# Side-chain substitutions in a minibinder against the mannitol-specific enzyme IIA

The starting design was a helical minibinder of 75 residues, modelled against the bacterial mannitol-specific phosphotransferase enzyme IIA component.

Target sequence: MNEIFNENNIVLNVSLRDKPDAIEKAGRILYEQGYVDEQYISCMHQREEVISTYIGNNVAIPHGIDGSEKYIKKSGISFVQCPDGVMYGDEPAYIIMGVAGKDGTHLDILMKLAEVICEEENIEKLRNAKTKQEVLDVIGDLEL

Starting design: NKEEIRKYAEKLFEKNFKALYGFLLEGAMTLKEIVNKIRNYLYKVIDDPELVEEAVKKEVKKALPEYGLSEEELQ

Structure prediction before any mutation:
């Protein structure tokens, strides 16, 4: 089982009211699965206000503000599928991936996720995924 | 097919730069550090060093005006 990203970190077919709800949901998974302290969630909200973590192609990658690494117990990624979309400004996000990277691994994680979402075909597969295994098949092995 | 790899390198740089740009604004990374981190990542996924360097050079020059940055910040 991959410690960073596995089926326990994936939630499919949720409805999200707004951007704060999306960030909270993604962060709550990281907390509940033992990747972060609860304070990390507040840091994720703070980070979004620096410049949005919406990366285009209907994907957001919320993560903590600089200095929040102290709240990370281990590196992990949460995955939230919102088929109806949640607005990040003028564009919807259908996929929200929360990121916590211990010991400087957050950069490697973010770059790997950017690689995955470079391909619109991958986004379509993630958006339409009906099973957690379909998500795992697209994201692949996140061994850093 | 070499042209397709070049387009992929450029697209990958652009997406990674957007993903890491926030760290510049937070003061957590310098522009040079971000560019070097992305360059090293491209070397891992693209087995053509000259193509990687060409893509990095092109995409950095494109990003400077787009993000309100200058070449001096690359020192």
């Amino acid at each position: 089982m991959n410690e960073i990203f596995n089926e326990n970190n994936i939630v499919l077919n949720v409805s999200l009211r707004d951007k704060p709800d999306a960030i909270e949901k993604a962060g709550r998974i990281l907390y509940e699965q033992g990747y972060v302290d609860e304070q990390y969630i507040s840091c994720m909200h703070q980070r979004e206000e620096v410049i949005s973590t919406y990366i285009g192609n209907n994907v957001a990658i919320p993560h903590g503000i600089d200095g929040s690494e102290k709240y990370i117990k281990k590196s992990g990624i949460s995955f939230v599928q919102c088929p109806d979309g949640v607005m990040y400004g003028d564009e919807p996000a259908y996929i929200i991936m929360g990121v916590a990277g211990k010991d400087g691994t957050h950069l490697d994680i973010l770059m790997k996720l950017a690689e995955v979402i470079c391909e619109e075909e991958n986004i379509e597969k993630l958006r339409n995924a009906k099973t957690k295994q379909e998500v795992l098949d697209v994201i692949g092995d996140l061994e850093l | 097919n070499k042209e397709e790899i070049r387009k992929y390198a450029e697209k990958l740089f652009e997406k990674n730069f957007k993903a890491l740009y926030g760290f510049l604004l937070e003061g957590a990374m310098t522009l040079k550090e971000i560019v070097n981190k992305i360059r090293n990542y491209l070397y891992k996924v693209i087995d053509d060093p000259e193509l990687v360097e060409e893509a990095v050079k092109k995409e950095v020059k494109k990003a400077l005006p787009e993000y309100g940055l200058s070449e001096e910040e690359l020192q």

The binder's first helix supplied most of the interface. Its Lys11, Leu12, Asn16, Leu20 and Phe23 lay along a helical stretch of the target from His106 to Cys118, while its Lys15, Lys18, Tyr21 and Leu25 covered target Val50, Ile51 and Ile55. Binder Glu26 formed a salt bridge with target Arg47. Met29 in the binder's following loop, and Lys37 and Tyr41 in its second helix, added contacts around target Leu107, Met111 and Glu115. All structures and outcomes here are a structural model's predictions, plausible but untested by experiment.

## 1. K11H

The first mutant placed histidine at binder Lys11, which touched target Cys118. It ranked far worse than the starting design. Histidine still met Cys118, so the contacts did not explain the loss.

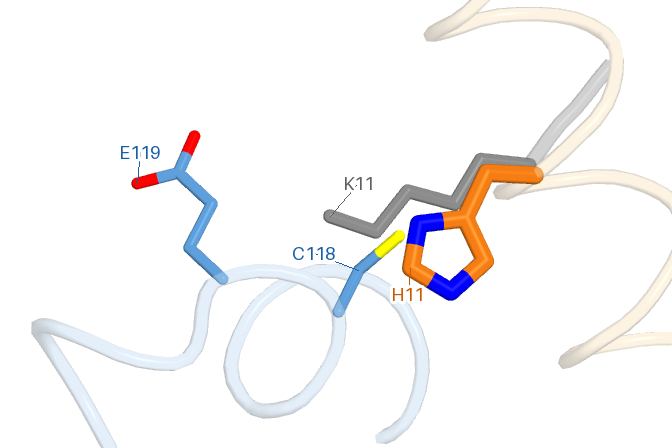
K11H near target Cys118 and Glu119, with the old side chain gray, the new one orange and target residues blue. Each close-up shows one of several predicted models, with close polar atoms joined by dashes; the discussion ignores those that don't recur across predictions.

## 2. K15L

Binder Lys15 lay against target Ile55 and Cys118 and hydrogen-bonded to the Ile55 backbone. With leucine there, the mutant was predicted to bind more tightly and became the incumbent, the design on which further substitutions were made. Leucine gave up the hydrogen bond but kept both neighbours and reached target Ile117, while binder Tyr8 gained contact with Cys118. This nonpolar patch probably suited a hydrocarbon side chain better than a charged one.

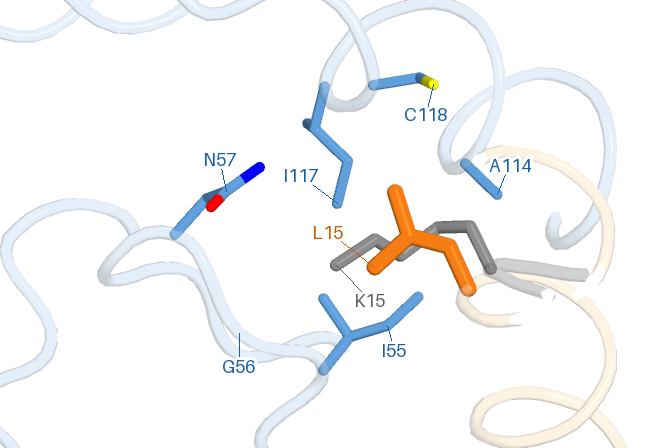
K15L among target Ile55, Gly56, Asn57, Ala114, Ile117 and Cys118.

## 3. N16I and L20F

Binder Asn16 and Leu20, both resting on target Met111, were replaced together. The pair was predicted to be advantageous and was carried forward. Ile16 stayed on Met111, and Phe20 spread across target Leu107, Leu110 and Met111. Binder Leu12 and Phe23 gained target Ala114 and His63, respectively, although binder Lys37 lost a salt bridge to target Asp108. Better hydrophobic coverage was the likely benefit, but this mutant alone could not apportion the credit.

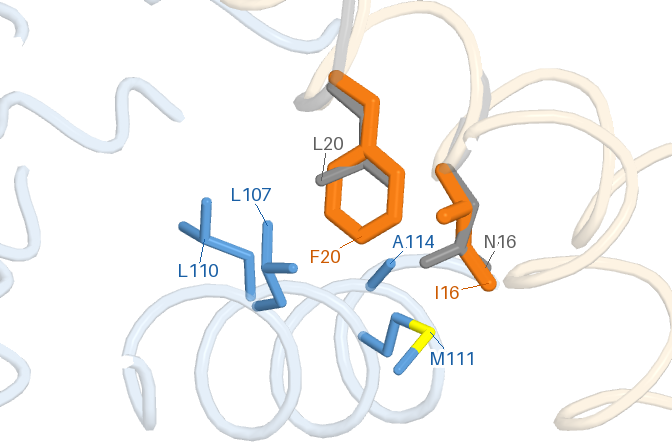
N16I and L20F beside target Leu107, Leu110, Met111 and Ala114.

## 4. K37A

Lys37, in the binder's second helix, leaned on target Leu107 and Met111. Truncation to alanine was predicted to be tolerated, without displacing the incumbent. Alanine only grazed Met111, and binder Tyr41 picked up target Lys112. The lysine's contacts appeared dispensable.

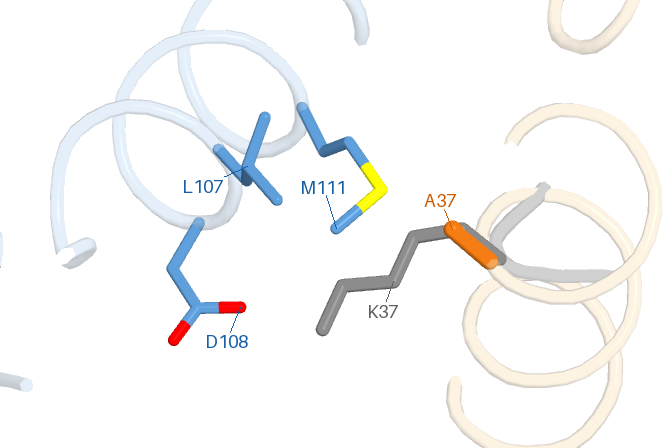
K37A with target Leu107, Asp108 and Met111.

## 5. P49D and V60I

These substitutions altered Pro49 and Val60 in the binder's third helix, neither in consistent contact with the target. The ranking hardly moved, and neither was kept. The new residues also stayed off the interface, which probably accounted for the result.

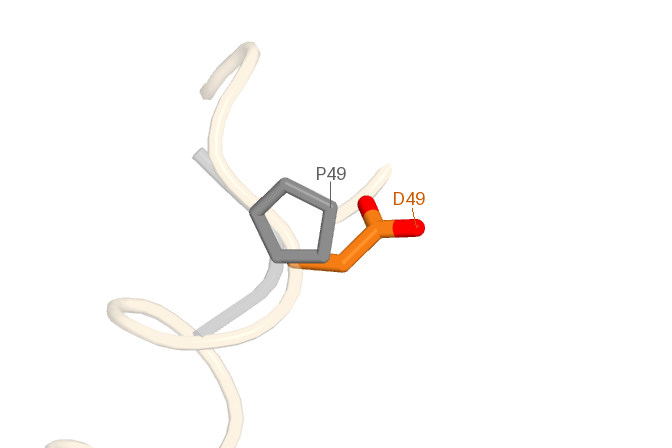
P49D, with no target residue near enough to draw.

## 6. L15V and F20W

Binder Leu15 touched target Ile55, Ile117 and Cys118, and binder Phe20 covered target Leu107, Leu110 and Met111. Shortening the first and enlarging the second was predicted to be severely damaging. Val15 reached only target Ala114 and Cys118, whereas Trp20 retained the phenylalanine's partners. Binder Glu26 also lost its salt bridge and approached the like-charged target Asp66. An underfilled patch, an oversized ring or both may have shifted the helix.

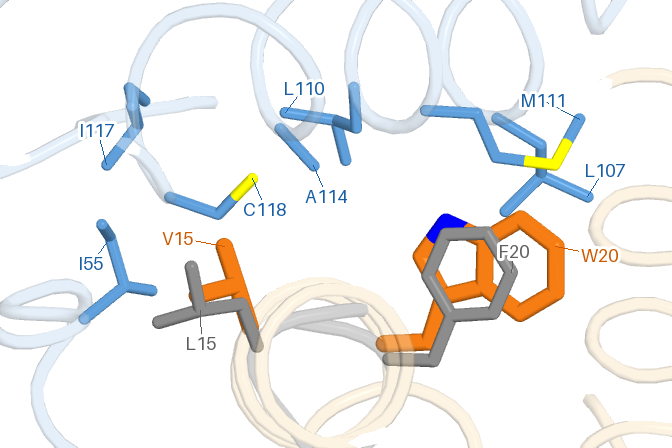
L15V and F20W amid target Ile55, Leu107, Leu110, Met111, Ile117 and Cys118.

## 7. Y8W

Tryptophan replaced Tyr8, which met target Cys118 from early in the binder's first helix. The mutant ranked level with the incumbent and was set aside. Trp8 kept that contact, touched target Glu115 and hydrogen-bonded to target Glu119. Such additions at the rim may be worth little where water competes for polar groups.

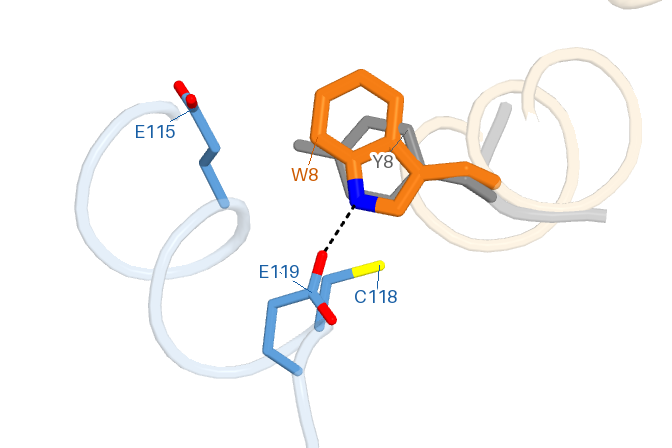
Y8W next to target Glu115, Cys118 and Glu119.

## 8. V45K

Val45, in the binder's second helix, only brushed target Glu115. Lysine left predicted binding essentially unchanged, so valine stayed. The longer side chain formed a salt bridge with Glu115, but the cost of desolvating and ordering it may have cancelled the attraction.

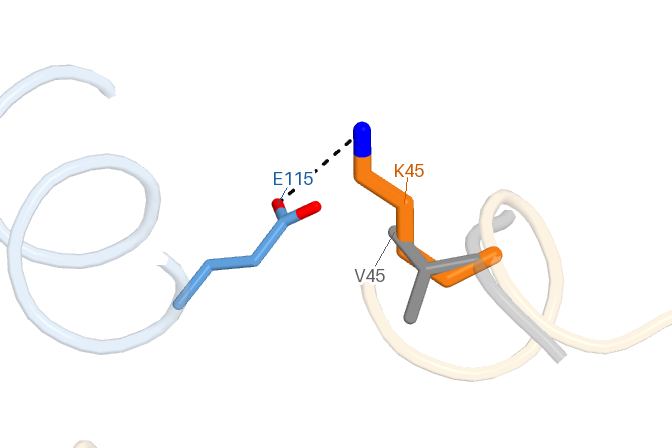
V45K opposite target Glu115.

## 9. F20D

Aspartate was substituted for binder Phe20, whose ring spanned target Leu107, Leu110 and Met111. This mutant was predicted to bind far more weakly. Asp20 touched only Leu107, and binder Ala19 and Phe23 lost target Ile55 and His63, respectively. Placing a carboxylate against a hydrophobic surface was the likely penalty.

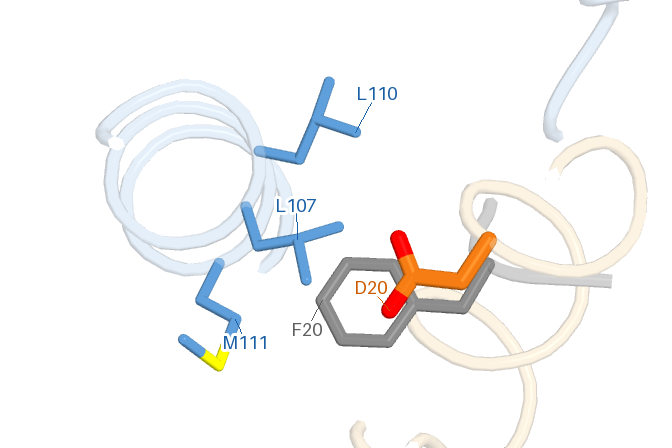
F20D facing target Leu107, Leu110 and Met111.

## 10. F20L and F23W

Binder Phe20, on the same patch, reverted to leucine, while tryptophan replaced binder Phe23, which contacted target His63, His106, Leu107 and Leu110. The combination ranked worse. Trp23 kept these neighbours, but Leu20 scarcely reached Leu107 and Leu110, and binder Glu26 lost its salt bridge. The larger ring may have held the helix away from the target, although the two effects were not separated here.

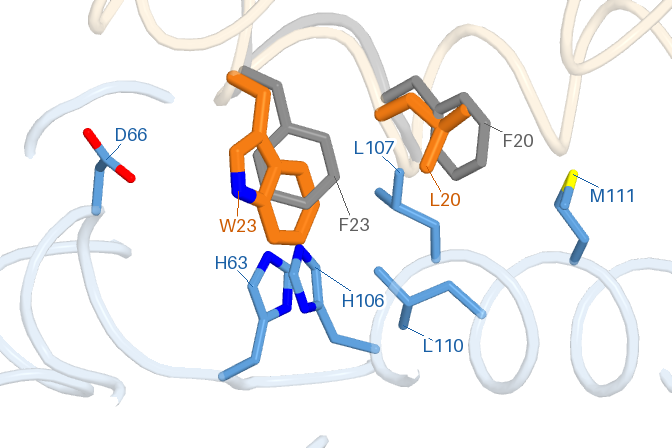
F20L and F23W with target His63, Asp66, His106, Leu107, Leu110 and Met111.

## 11. P65V

Pro65, in the binder's third helix, had no lasting contact with the target. Valine was predicted to be tolerated but was not adopted. It too lay clear of the interface, where it presumably had little influence.

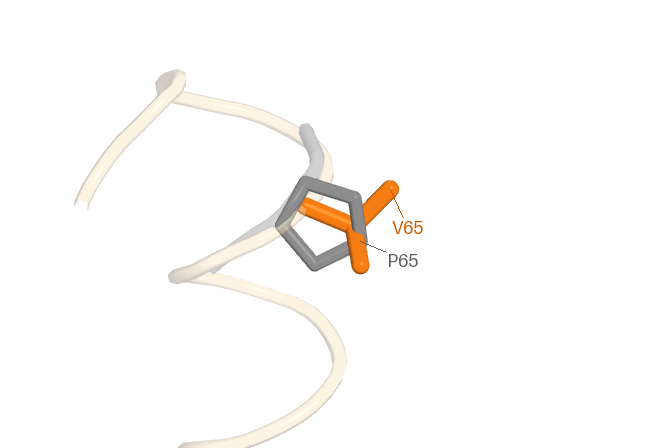
P65V, with no target residue within drawing range.

## 12. E73M

Methionine replaced Glu73, a loop residue near the binder's C-terminus with no regular partner on the target. The mutant ranked about the same, and the incumbent stood. Met73 found no partner either, suggesting that charge here mattered little.

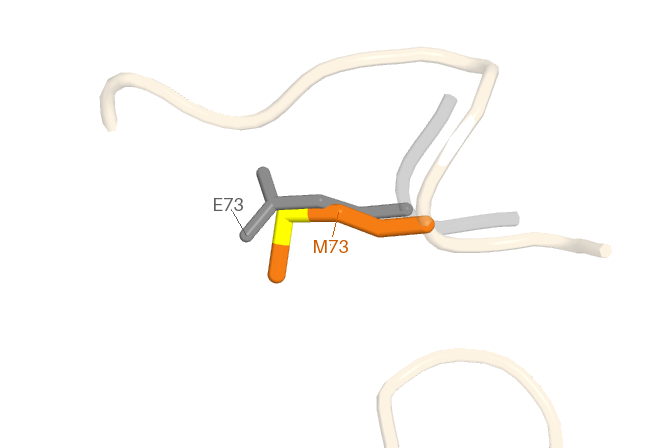
E73M, too far from the target for any of its residues to appear.

## 13. F20L

Binder Phe20, over target Leu107, Leu110 and Met111, now reverted to leucine alone. The substitution was predicted to be tolerated, though the incumbent kept phenylalanine. Leu20 held Leu110 and Met111, apparently enough for this patch. By inference, N16I had supplied most of the gain in mutant 3, and F23W, at least alongside leucine, had caused the loss in mutant 10.

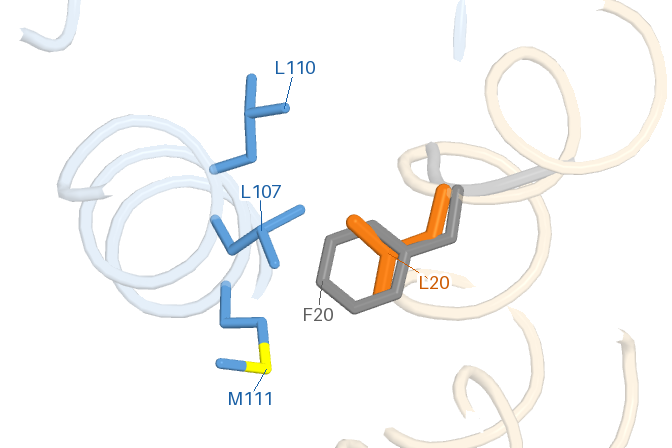
F20L against target Leu107, Leu110 and Met111.

## 14. M29W

Met29, in the loop after the binder's first helix, rested on target Leu107. With tryptophan in its place, the design ranked far worse. The Leu107 contact persisted and binder Ile16 gained target Ala114, so the contacts offered no explanation. A rigid indole may have fitted the loop less well than flexible methionine.

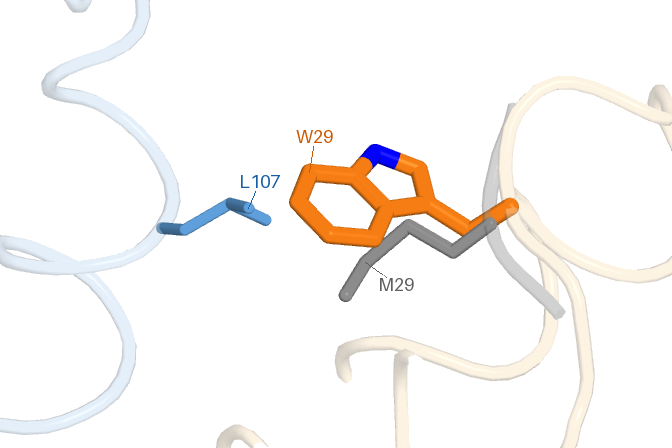
M29W beside target Leu107.

## 15. E26Q

Binder Glu26 paired with target Arg47, touched target Val50 and Asp66, and hydrogen-bonded to the Asp66 backbone. Glutamine made no appreciable difference to predicted binding and was not retained. It lost the salt bridge but preserved the residue's other interactions, implying that reach and hydrogen bonding mattered more than charge.

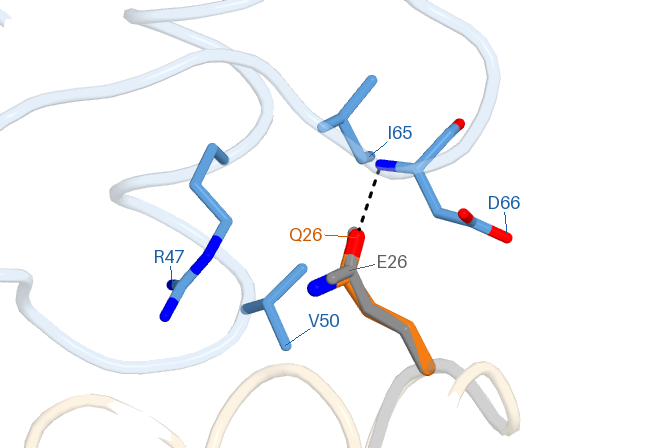
E26Q among target Arg47, Val50, Ile65 and Asp66.

## 16. Y8A and E26D

Two binder side chains were shortened: Tyr8, on target Cys118, and Glu26, among target Arg47, Val50 and Asp66. The mutant was predicted to bind much more weakly. Ala8 hardly reached Cys118, while Asp26 lost the glutamate's interactions and left its negative charge near Asp66. Binder Leu12 also parted from Cys118. Repulsion and lost packing were both plausible causes, and neither substitution was tested alone.

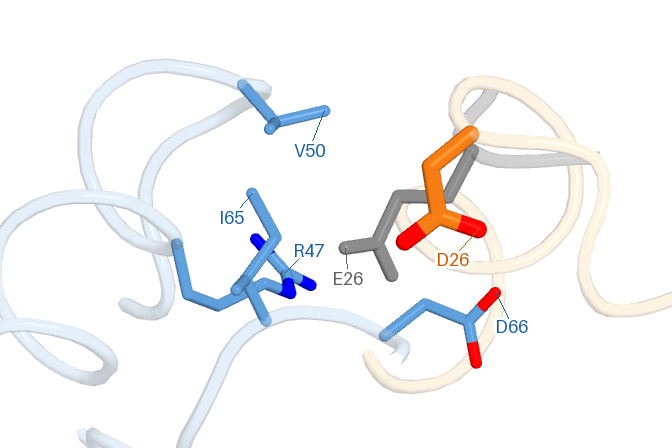
E26D near target Arg47, Val50, Ile65 and Asp66.

## The final design and the target's preferences

The best design was mutant 3, which carried K15L, N16I and L20F. It ranked far better than the start, and its interface was predicted with confidence.

Final design: NKEEIRKYAEKLFELIFKAFYGFLLEGAMTLKEIVNKIRNYLYKVIDDPELVEEAVKKEVKKALPEYGLSEEELQ

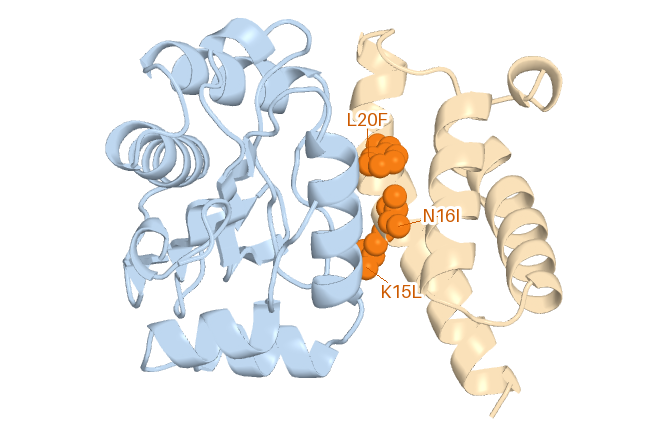
The final complex, with the target pale blue, the binder pale orange and the side chains that differ from the start as orange spheres.

The predictions favored a hydrophobic face on the binder's first helix: leucine at position 15 to reach target Ile55 and Ile117, isoleucine at 16 against target Met111, and phenylalanine or leucine at 20 over target Leu110 and Met111. They also favored keeping binder Lys11, Phe23 and Met29, with glutamate or glutamine at 26 to reach the backbone of target Asp66. Extra polar contacts at the rim and changes away from the interface brought no predicted gain.

The model disfavored histidine at binder position 11, aspartate at 20, and tryptophan at 29 and probably at 23, as well as the pairs L15V with F20W and Y8A with E26D. Overall, it preferred nonpolar side chains large enough to cover the target's hydrophobic patches, without further bulk.